How does a protein grip a helical surface where greasy side chains lie among small hydroxyl groups and acids? It must cover the hydrocarbon without stranding the polar groups, which need partners once water is pushed aside. That is the problem posed by this site on a bacterial DUF1844 domain-containing protein, and the binder facing it is a nanobody.

Target sequence: MTDQPTTIDFSTFIFSLGSSALIYLGATPNPQTQKMEKNLDAARQNIEILDLLKEKTKGNLTEDEQKLMDNLLHSLRMNYVEAKNKEETKK

Starting nanobody: QLQLVESGGGLVQAGGSMRLSCAASGSIINAIMGWHRQAPGKQRELVAQILLDITRYDDSVKGRFTISRDNTKNTVYLQMNSLKVEDTAVYYCARLDLGPGERYYWGQGTQVTVSS

In silico complex, binder last:
């Protein structure tokens, strides 16, 4: 079996940011540490980085990359709002 | 330890269809899952990825292949339609985990052979 990593393209890169945000939202343990790493501020920061990338790449994404970015941001924002609401309800 | 086990490969005539399955030993919710392939003498290349219900495909398979998942079975699928001889390869299920030392976890692979 090969252990060589594949080349990272833009779509894989934004997927990786999205997955990191989901870990910080507390949805799954970090697979490398096996620990829950819930941190809503870090999750929000990752989502804000994706928003910045969307703005800075405006007009330079393929149609598929653009759709992927938009779908990912929508999904992460929904998960963030849900996680934030659960935190407020527990107060 | 995470394990990925592919199944469904084999021999198929050009124009035919085949479905690959990848059973994961743990939850795939919120994980980046994918399929890669490696033809003889070539580098392993991305075929498809999925995060949540968001999918992407290599241009060479777009419109012919569909990645999907079933979270209750911890299983990822690759539906391959309109198969071509150039689709012949070993197909690997993959999980991409993030963090320092970014890591792919790979299955053992399943051979897909498309004959003319």
């Amino acid at each position: 079996m090969t252990d060589q990593p594949t080349t990272i393209d833009f779509s894989t890169f934004i997927f990786s940011l999205g997955s990191s945000a989901l870990i910080y939202l507390g949805a799954t343990p970090n697979p490398q540490t096996q620990k829950m790493e819930k941190n809503l501020d870090a999750a929000r920061q990752n989502i804000e980085i994706l928003d910045l990338l969307k703005e800075k790449t405006k007009g330079n994404l393929t149609e598929d990359e653009q759709k992927l970015m938009d779908n990912l941001l929508h999904s992460l924002r929904m998960n963030y709002v849900e996680a934030k609401n659960k935190e407020e309800t527990k107060k | 330890q995470l394990q990925l086990v592919e199944s469904g490969g084999g021999l198929v005539q050009a124009g035919g269809s085949m479905r690959l399955s990848c059973a994961a030993s743990g939850s795939i919710i919120n994980a980046i899952m994918g399929w890669h392939r490696q033809a003889p003498g070539k580098q392993r290349e991305l075929v498809a990825q999925i995060l949540l219900d968001i999918t992407r495909y290599d241009d060479s398979v777009k419109g012919r292949f569909t990645i999907s998942r079933d979270n209750t079975k911890n299983t990822v699928y690759l539906q391959m339609n309109s198969l071509k001889v150039e689709d012949t390869a070993v197909y690997y299920c993959a999980r991409l985990d993030l963090g320092p030392g970014e890591r792919y976890y790979w299955g053992q692979g399943t051979q897909v052979t498309v004959s003319s």

The structures and outcomes that follow are all computed, and none is confirmed by experiment. Numbering runs sequentially along each chain, not by an antibody scheme.

At the start, the binder's CDR1 and CDR2 loops cover target F15 and L22, with CDR2 also reaching D9, T12, L68 and L72. CDR3 lies against target S16, S19 and S20. Every mutation is in the binder, and each variant is built on and compared with the best design so far.

Problem: What does L51I/L98P, in CDR2 and CDR3, do to the starting design?

Solution: Predicted binding is reduced. L51 rests on target F15 and L22, while L98 covers the target's serines and hydrogen bonds through its backbone to Q32. The variant cannot be placed reliably. Proline restricts the backbone and lacks an amide hydrogen, which may disturb CDR3, but either mutation could be responsible.

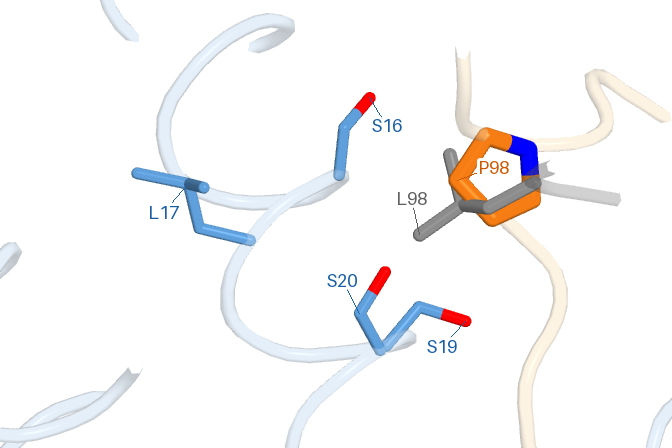
L98P beside target S16, S19 and S20, with the old side chain gray, the new one orange and target residues blue. In every panel, a dashed line is a polar contact in that particular model; a bond that most other predictions lack is treated as absent in the text.

Problem: How does R56N/D97E, again in CDR2 and CDR3, fare?

Solution: It gives a predicted loss. R56 forms a salt bridge with target D9, hydrogen bonds to T12 and lies against S11, F15 and L68, whereas binder D97 only grazes target Q32. The new arrangement is uncertain, but a short, neutral asparagine probably cannot replace arginine's reach and charge.

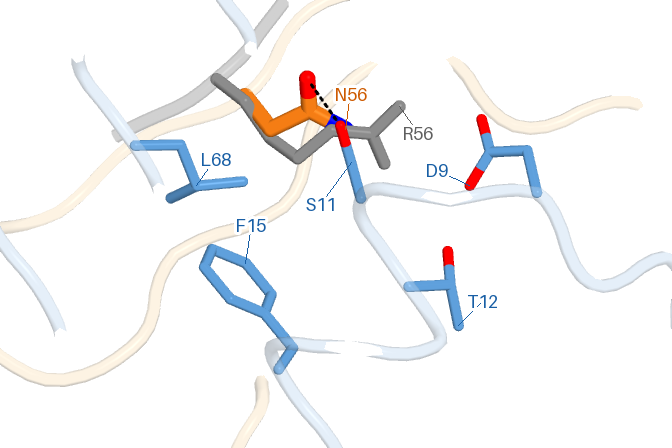
R56N with target D9, S11, T12, F15 and L68.

Problem: What follows from L51F/P100T, a ring in CDR2 and a hydroxyl in CDR3?

Solution: Predicted binding is essentially unchanged, so the starting design stays. F51 keeps target F15 and L22 and adds G18, S19 and L72. T100 settles on target Q32, which proline only brushes, but binder L98 loses its backbone hydrogen bond there. These changes may offset one another.

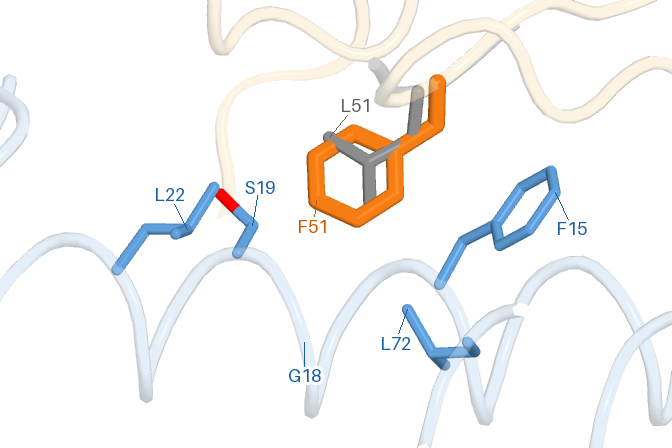
L51F among target F15, G18, S19, L22 and L72.

Problem: And L51W/R56T, both in CDR2?

Solution: The predicted loss is large, and no dependable pose emerges. Tryptophan may be too bulky for leucine's place against target F15 and L22, while threonine cannot form the salt bridge to target D9. This variant cannot separate the two effects.

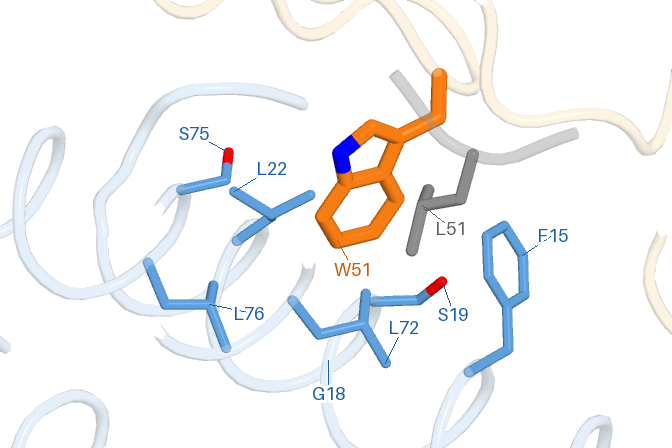
L51W with target F15, G18, L22, L72 and their neighbors.

Problem: What happens with I54L/E102Y, in CDR2 and CDR3?

Solution: Predicted binding is improved, and both mutations are carried forward. L54 keeps target F15, N71 and L72 but leaves L68. Where E102 hardly reaches target I8, Y102 lies against I8 and S16 and hydrogen bonds to S16. That added coverage plausibly helps, although the reshaped side chain at 54 may contribute too.

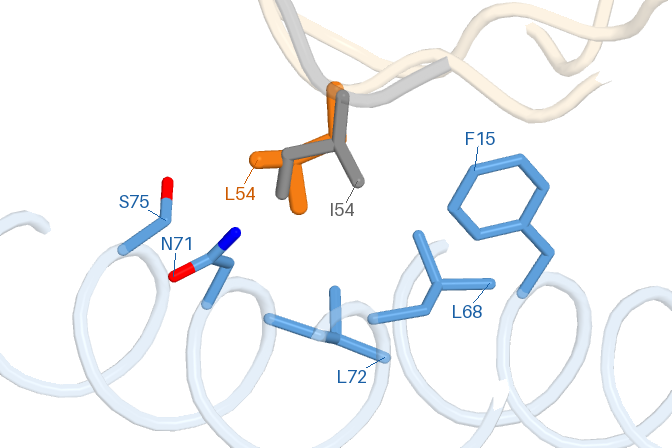
I54L beside target F15, L68, N71 and L72.

Problem: How does this design respond to R56F/Y102T?

Solution: Predicted binding is sharply reduced, leaving no trustworthy view of the new contacts. Phenylalanine has no charge to offer target D9, and threonine is probably too short to span target I8 and S16 as tyrosine does. Either could be costly.

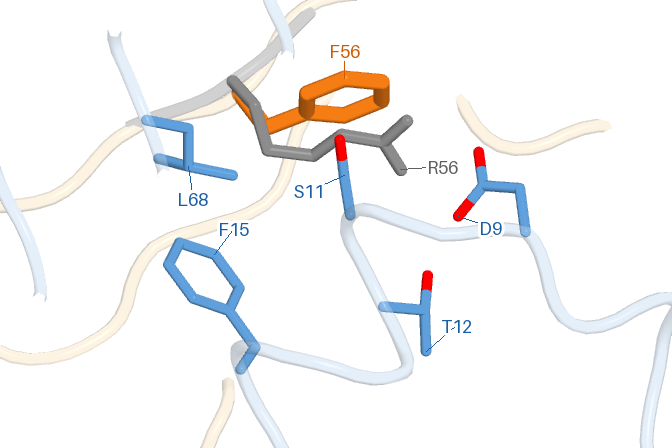
R56F laid onto the earlier design's pose, with target D9, S11, T12, F15 and L68.

Problem: What about Q49A/L54I, within CDR2?

Solution: A large predicted loss follows, with the binder's placement unresolved. Q49 hydrogen bonds to target T12 and touches F15, and alanine's side chain cannot make that bond. Since I54 is compatible with the starting pose, suspicion falls on Q49A, but the reversion may also undo part of the earlier gain.

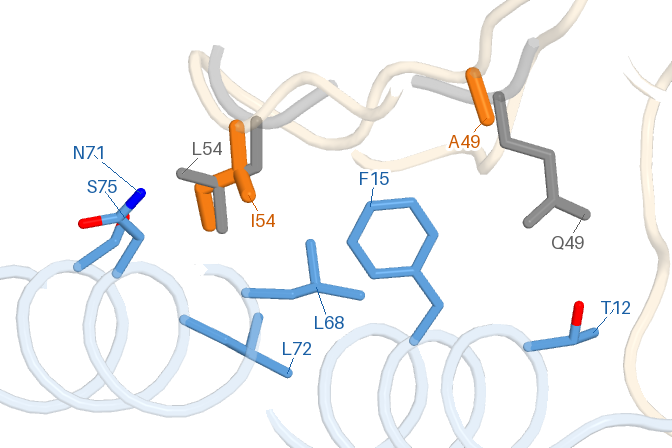
Q49A/L54I with target T12, F15, L68, N71 and L72.

Problem: What does Y102I do by itself in CDR3?

Solution: It leaves predicted binding about the same, and Y102 stays. Isoleucine retains target I8 but gives up S16, hydrogen bond included. Elsewhere, binder I29 and N30 pick up target T28, while R56 leaves target L68. An aromatic ring appears dispensable here.

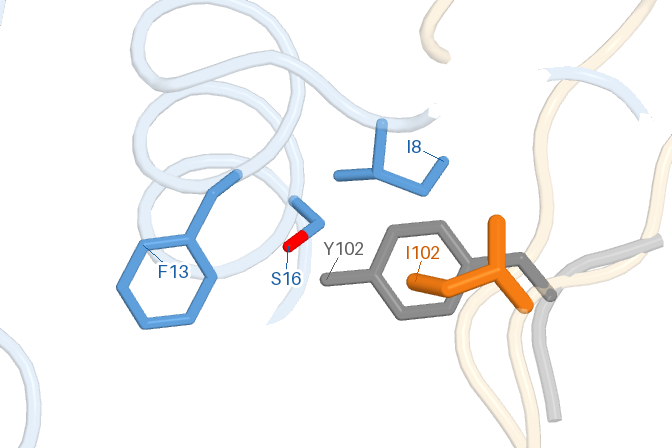
Y102I near target I8, F13 and S16.

Problem: Where does Y102V/Y104G, in the same loop, lead?

Solution: To a large predicted loss. Y102 covers target I8 and S16, Y104 rests on target T6, and the variant has no clear docking position. Since isoleucine is tolerated at 102, the missing ring and added flexibility at 104 are plausible causes, though valine may simply be too short.

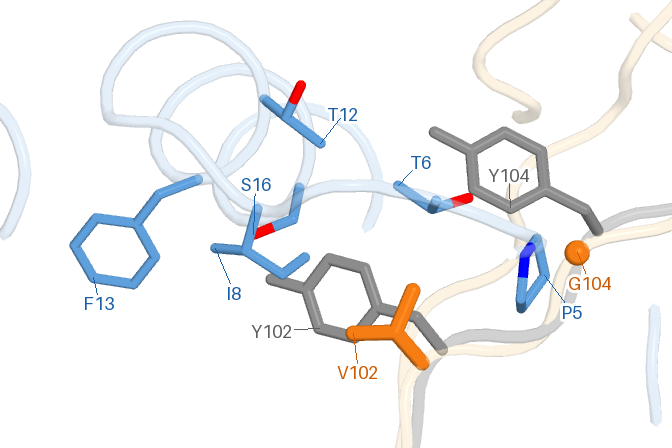
Y102V/Y104G with target T6, I8, S16 and nearby residues.

Problem: What comes of L98I, which moves a side-chain branch in CDR3?

Solution: A predicted gain, making this the best design so far. L98 touches target S16, S19 and S20 and bonds through its backbone to Q32, yet I98 keeps only S16. The contacts do not explain the improvement.

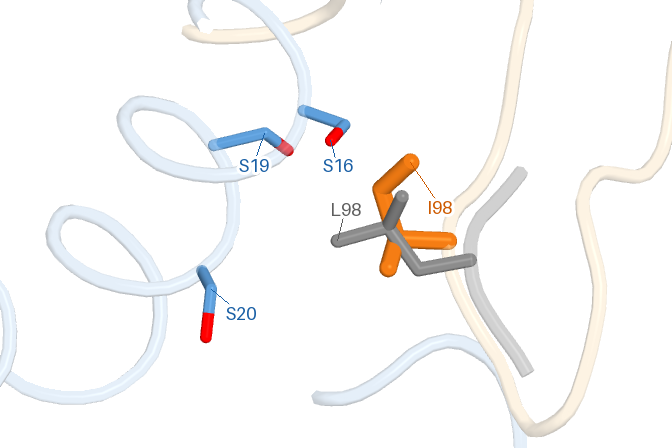
L98I beside target S16, S19 and S20.

Problem: How does R56K, one positive residue for another in CDR2, compare?

Solution: Predicted binding is reduced. Lysine preserves the salt bridge to target D9 and the contact with S11, but loses F15 and L68, while binder I98 gains target S20. Charge alone seems insufficient: arginine's longer side chain and flat tip probably supply useful packing too.

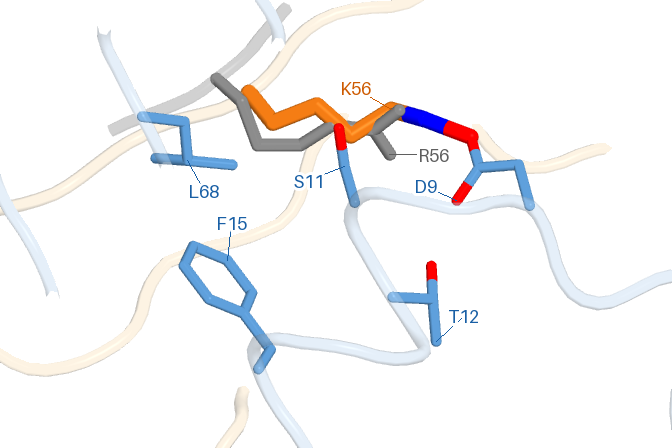
R56K with target D9, S11, T12, F15 and L68.

Problem: What if Y102F removes a hydroxyl from CDR3?

Solution: Predicted binding is practically unchanged, and tyrosine is retained. F102 still lies on target I8 and S16, without the hydrogen bond to S16. Together with Y102I, this suggests that the bond adds little, perhaps because water serves that serine equally well.

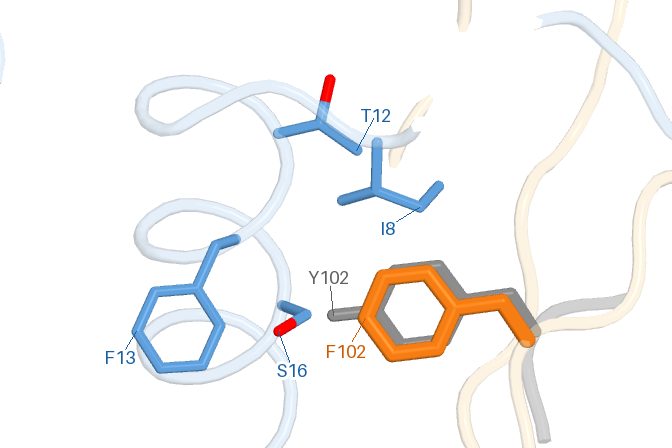
Y102F near target I8, T12, F13 and S16.

Problem: What is the effect of N30L/L51W, in CDR1 and CDR2?

Solution: Predicted binding is greatly reduced. N30 sits against target L22 and T28, and L51 against F15, G18 and L22, but their replacements cannot be located with confidence. Both variants containing W51 fare poorly, which fits crowding against the target helix, although neither tests it alone.

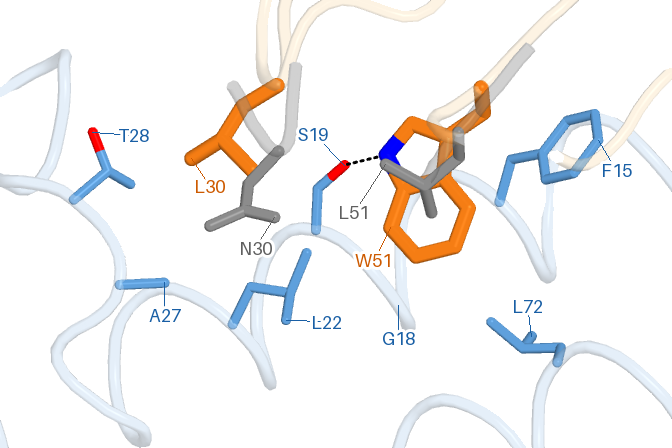
N30L/L51W with target F15, G18, L22, T28 and their neighbors.

Problem: How does I32M/I98Q, in CDR1 and CDR3, turn out?

Solution: Predicted binding is improved, and both mutations are kept. M32 holds target F15 and S19 but releases S16. Residue 98 also leaves target S16, its glutamine lying against S20 and I23 and hydrogen bonding to S20. Binder I29 and N30 gain hydrogen bonds to target T28 and A27, respectively, and binder D59 no longer sits near the like-charged target D64, though some packing on target L22 and L68 goes. An amide plausibly suits this serine-rich stretch, but neither mutation can take sole credit.

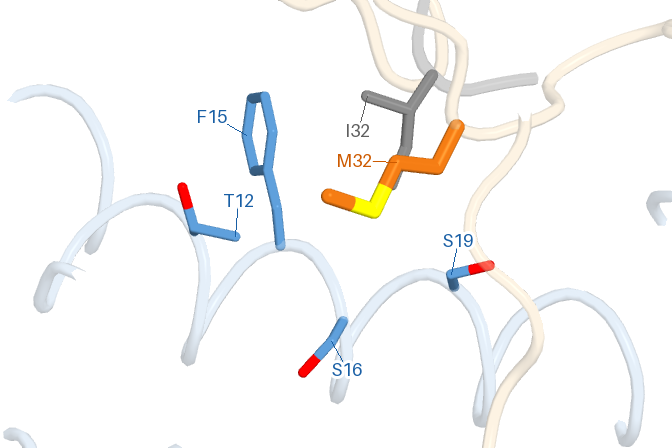
I32M beside target T12, F15, S16 and S19.

Problem: What do two methionines in CDR2, Q49M/L51M, bring?

Solution: They bring a predicted loss. M49 touches target T12 and F15 without glutamine's hydrogen bond to T12, and binder R56 loses its bond to T12 as well. M51 keeps leucine's contacts and adds target L72. Covering the threonine while removing its polar partners may outweigh the contacts gained here and elsewhere.

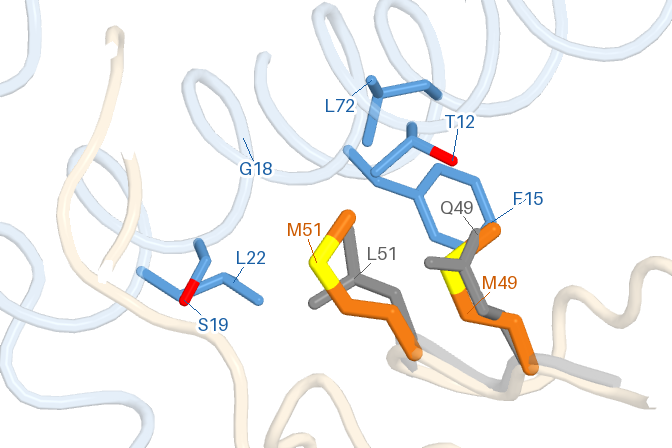
Q49M/L51M with target T12, F15, G18, S19, L22 and L72.

Problem: What results from the smaller side chains of M32V/Q98A, in CDR1 and CDR3?

Solution: Predicted binding is reduced. V32 keeps target F15 but loses S19, and A98 touches S19 in place of S20 and I23. The binder shifts, giving up the CDR1 hydrogen bonds to target A27 and T28 as N30 moves onto target S19 and L22. The longer pair may hold the loops in a more favorable position.

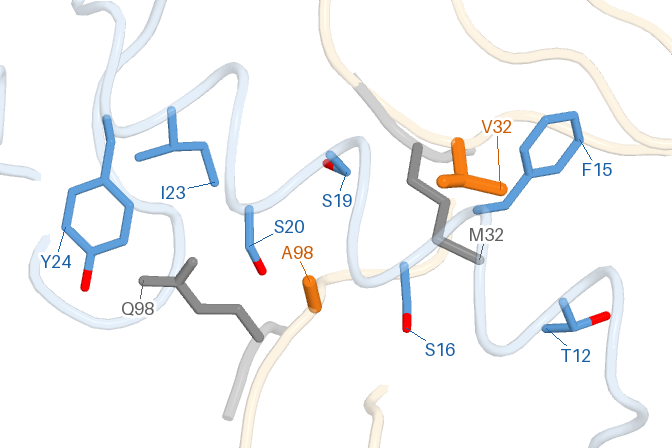
M32V/Q98A with target F15, S19, S20, I23 and nearby residues.

Problem: And what of L52H/R56K, in CDR2?

Solution: There is a large predicted loss, with no reliable model of the complex. L52 lies on target L22, a hydrophobic partner that polar histidine may suit less well, and R56 engages target D9, S11, T12 and F15. R56K alone costs less in an earlier design, suggesting that L52H adds to the damage.

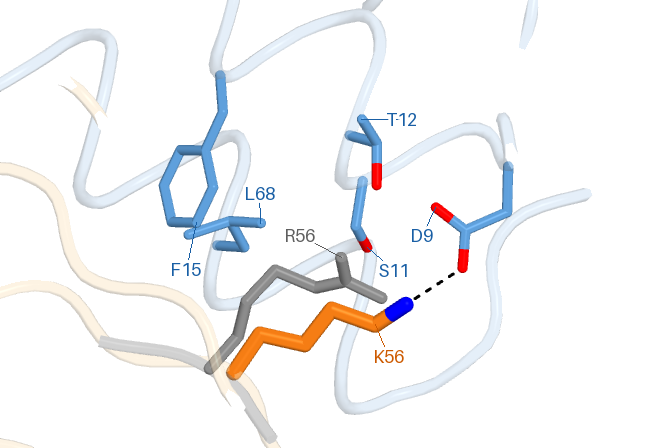
R56K beside target D9, S11, T12, F15 and L68.

The best design overall is the one produced by I32M/I98Q. It differs from the start by I32M/I54L/L98Q/E102Y, its predicted binding is greatly improved, and its interface is modelled with confidence.

Final sequence: QLQLVESGGGLVQAGGSMRLSCAASGSIINAMMGWHRQAPGKQRELVAQILLDLTRYDDSVKGRFTISRDNTKNTVYLQMNSLKVEDTAVYYCARLDQGPGYRYYWGQGTQVTVSS

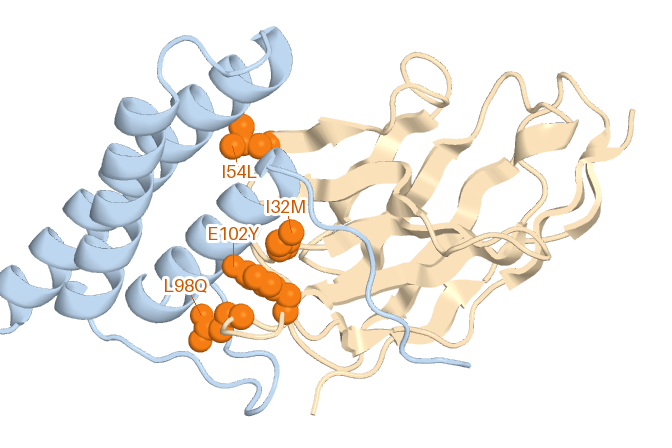
The whole final complex, with the target pale blue, the binder pale orange and side chains that differ from the start as orange spheres.

What, then, does this target want? The predictions favor a hydrophobic center of moderately sized side chains, with binder M32, L51, L52 and L54 covering the patch formed by target F15, L22 and L72. Around it they favor polar partners with enough reach: Q49 for target T12, R56 for both the charge of target D9 and the surface of F15, and Q98, in company with M32, for target S20 and I23. At binder position 102, tyrosine, phenylalanine and isoleucine serve about equally, so nonpolar bulk seems to matter more than a hydrogen bond.

The clearest thing to avoid is replacing R56, even with lysine. With less certainty, because these mutations come in pairs, the predictions also disfavor tryptophan at binder position 51, histidine at 52, proline at 98, glycine at 104, shortening 32 and 98 together, and side chains at 49 that cannot hydrogen bond to target T12.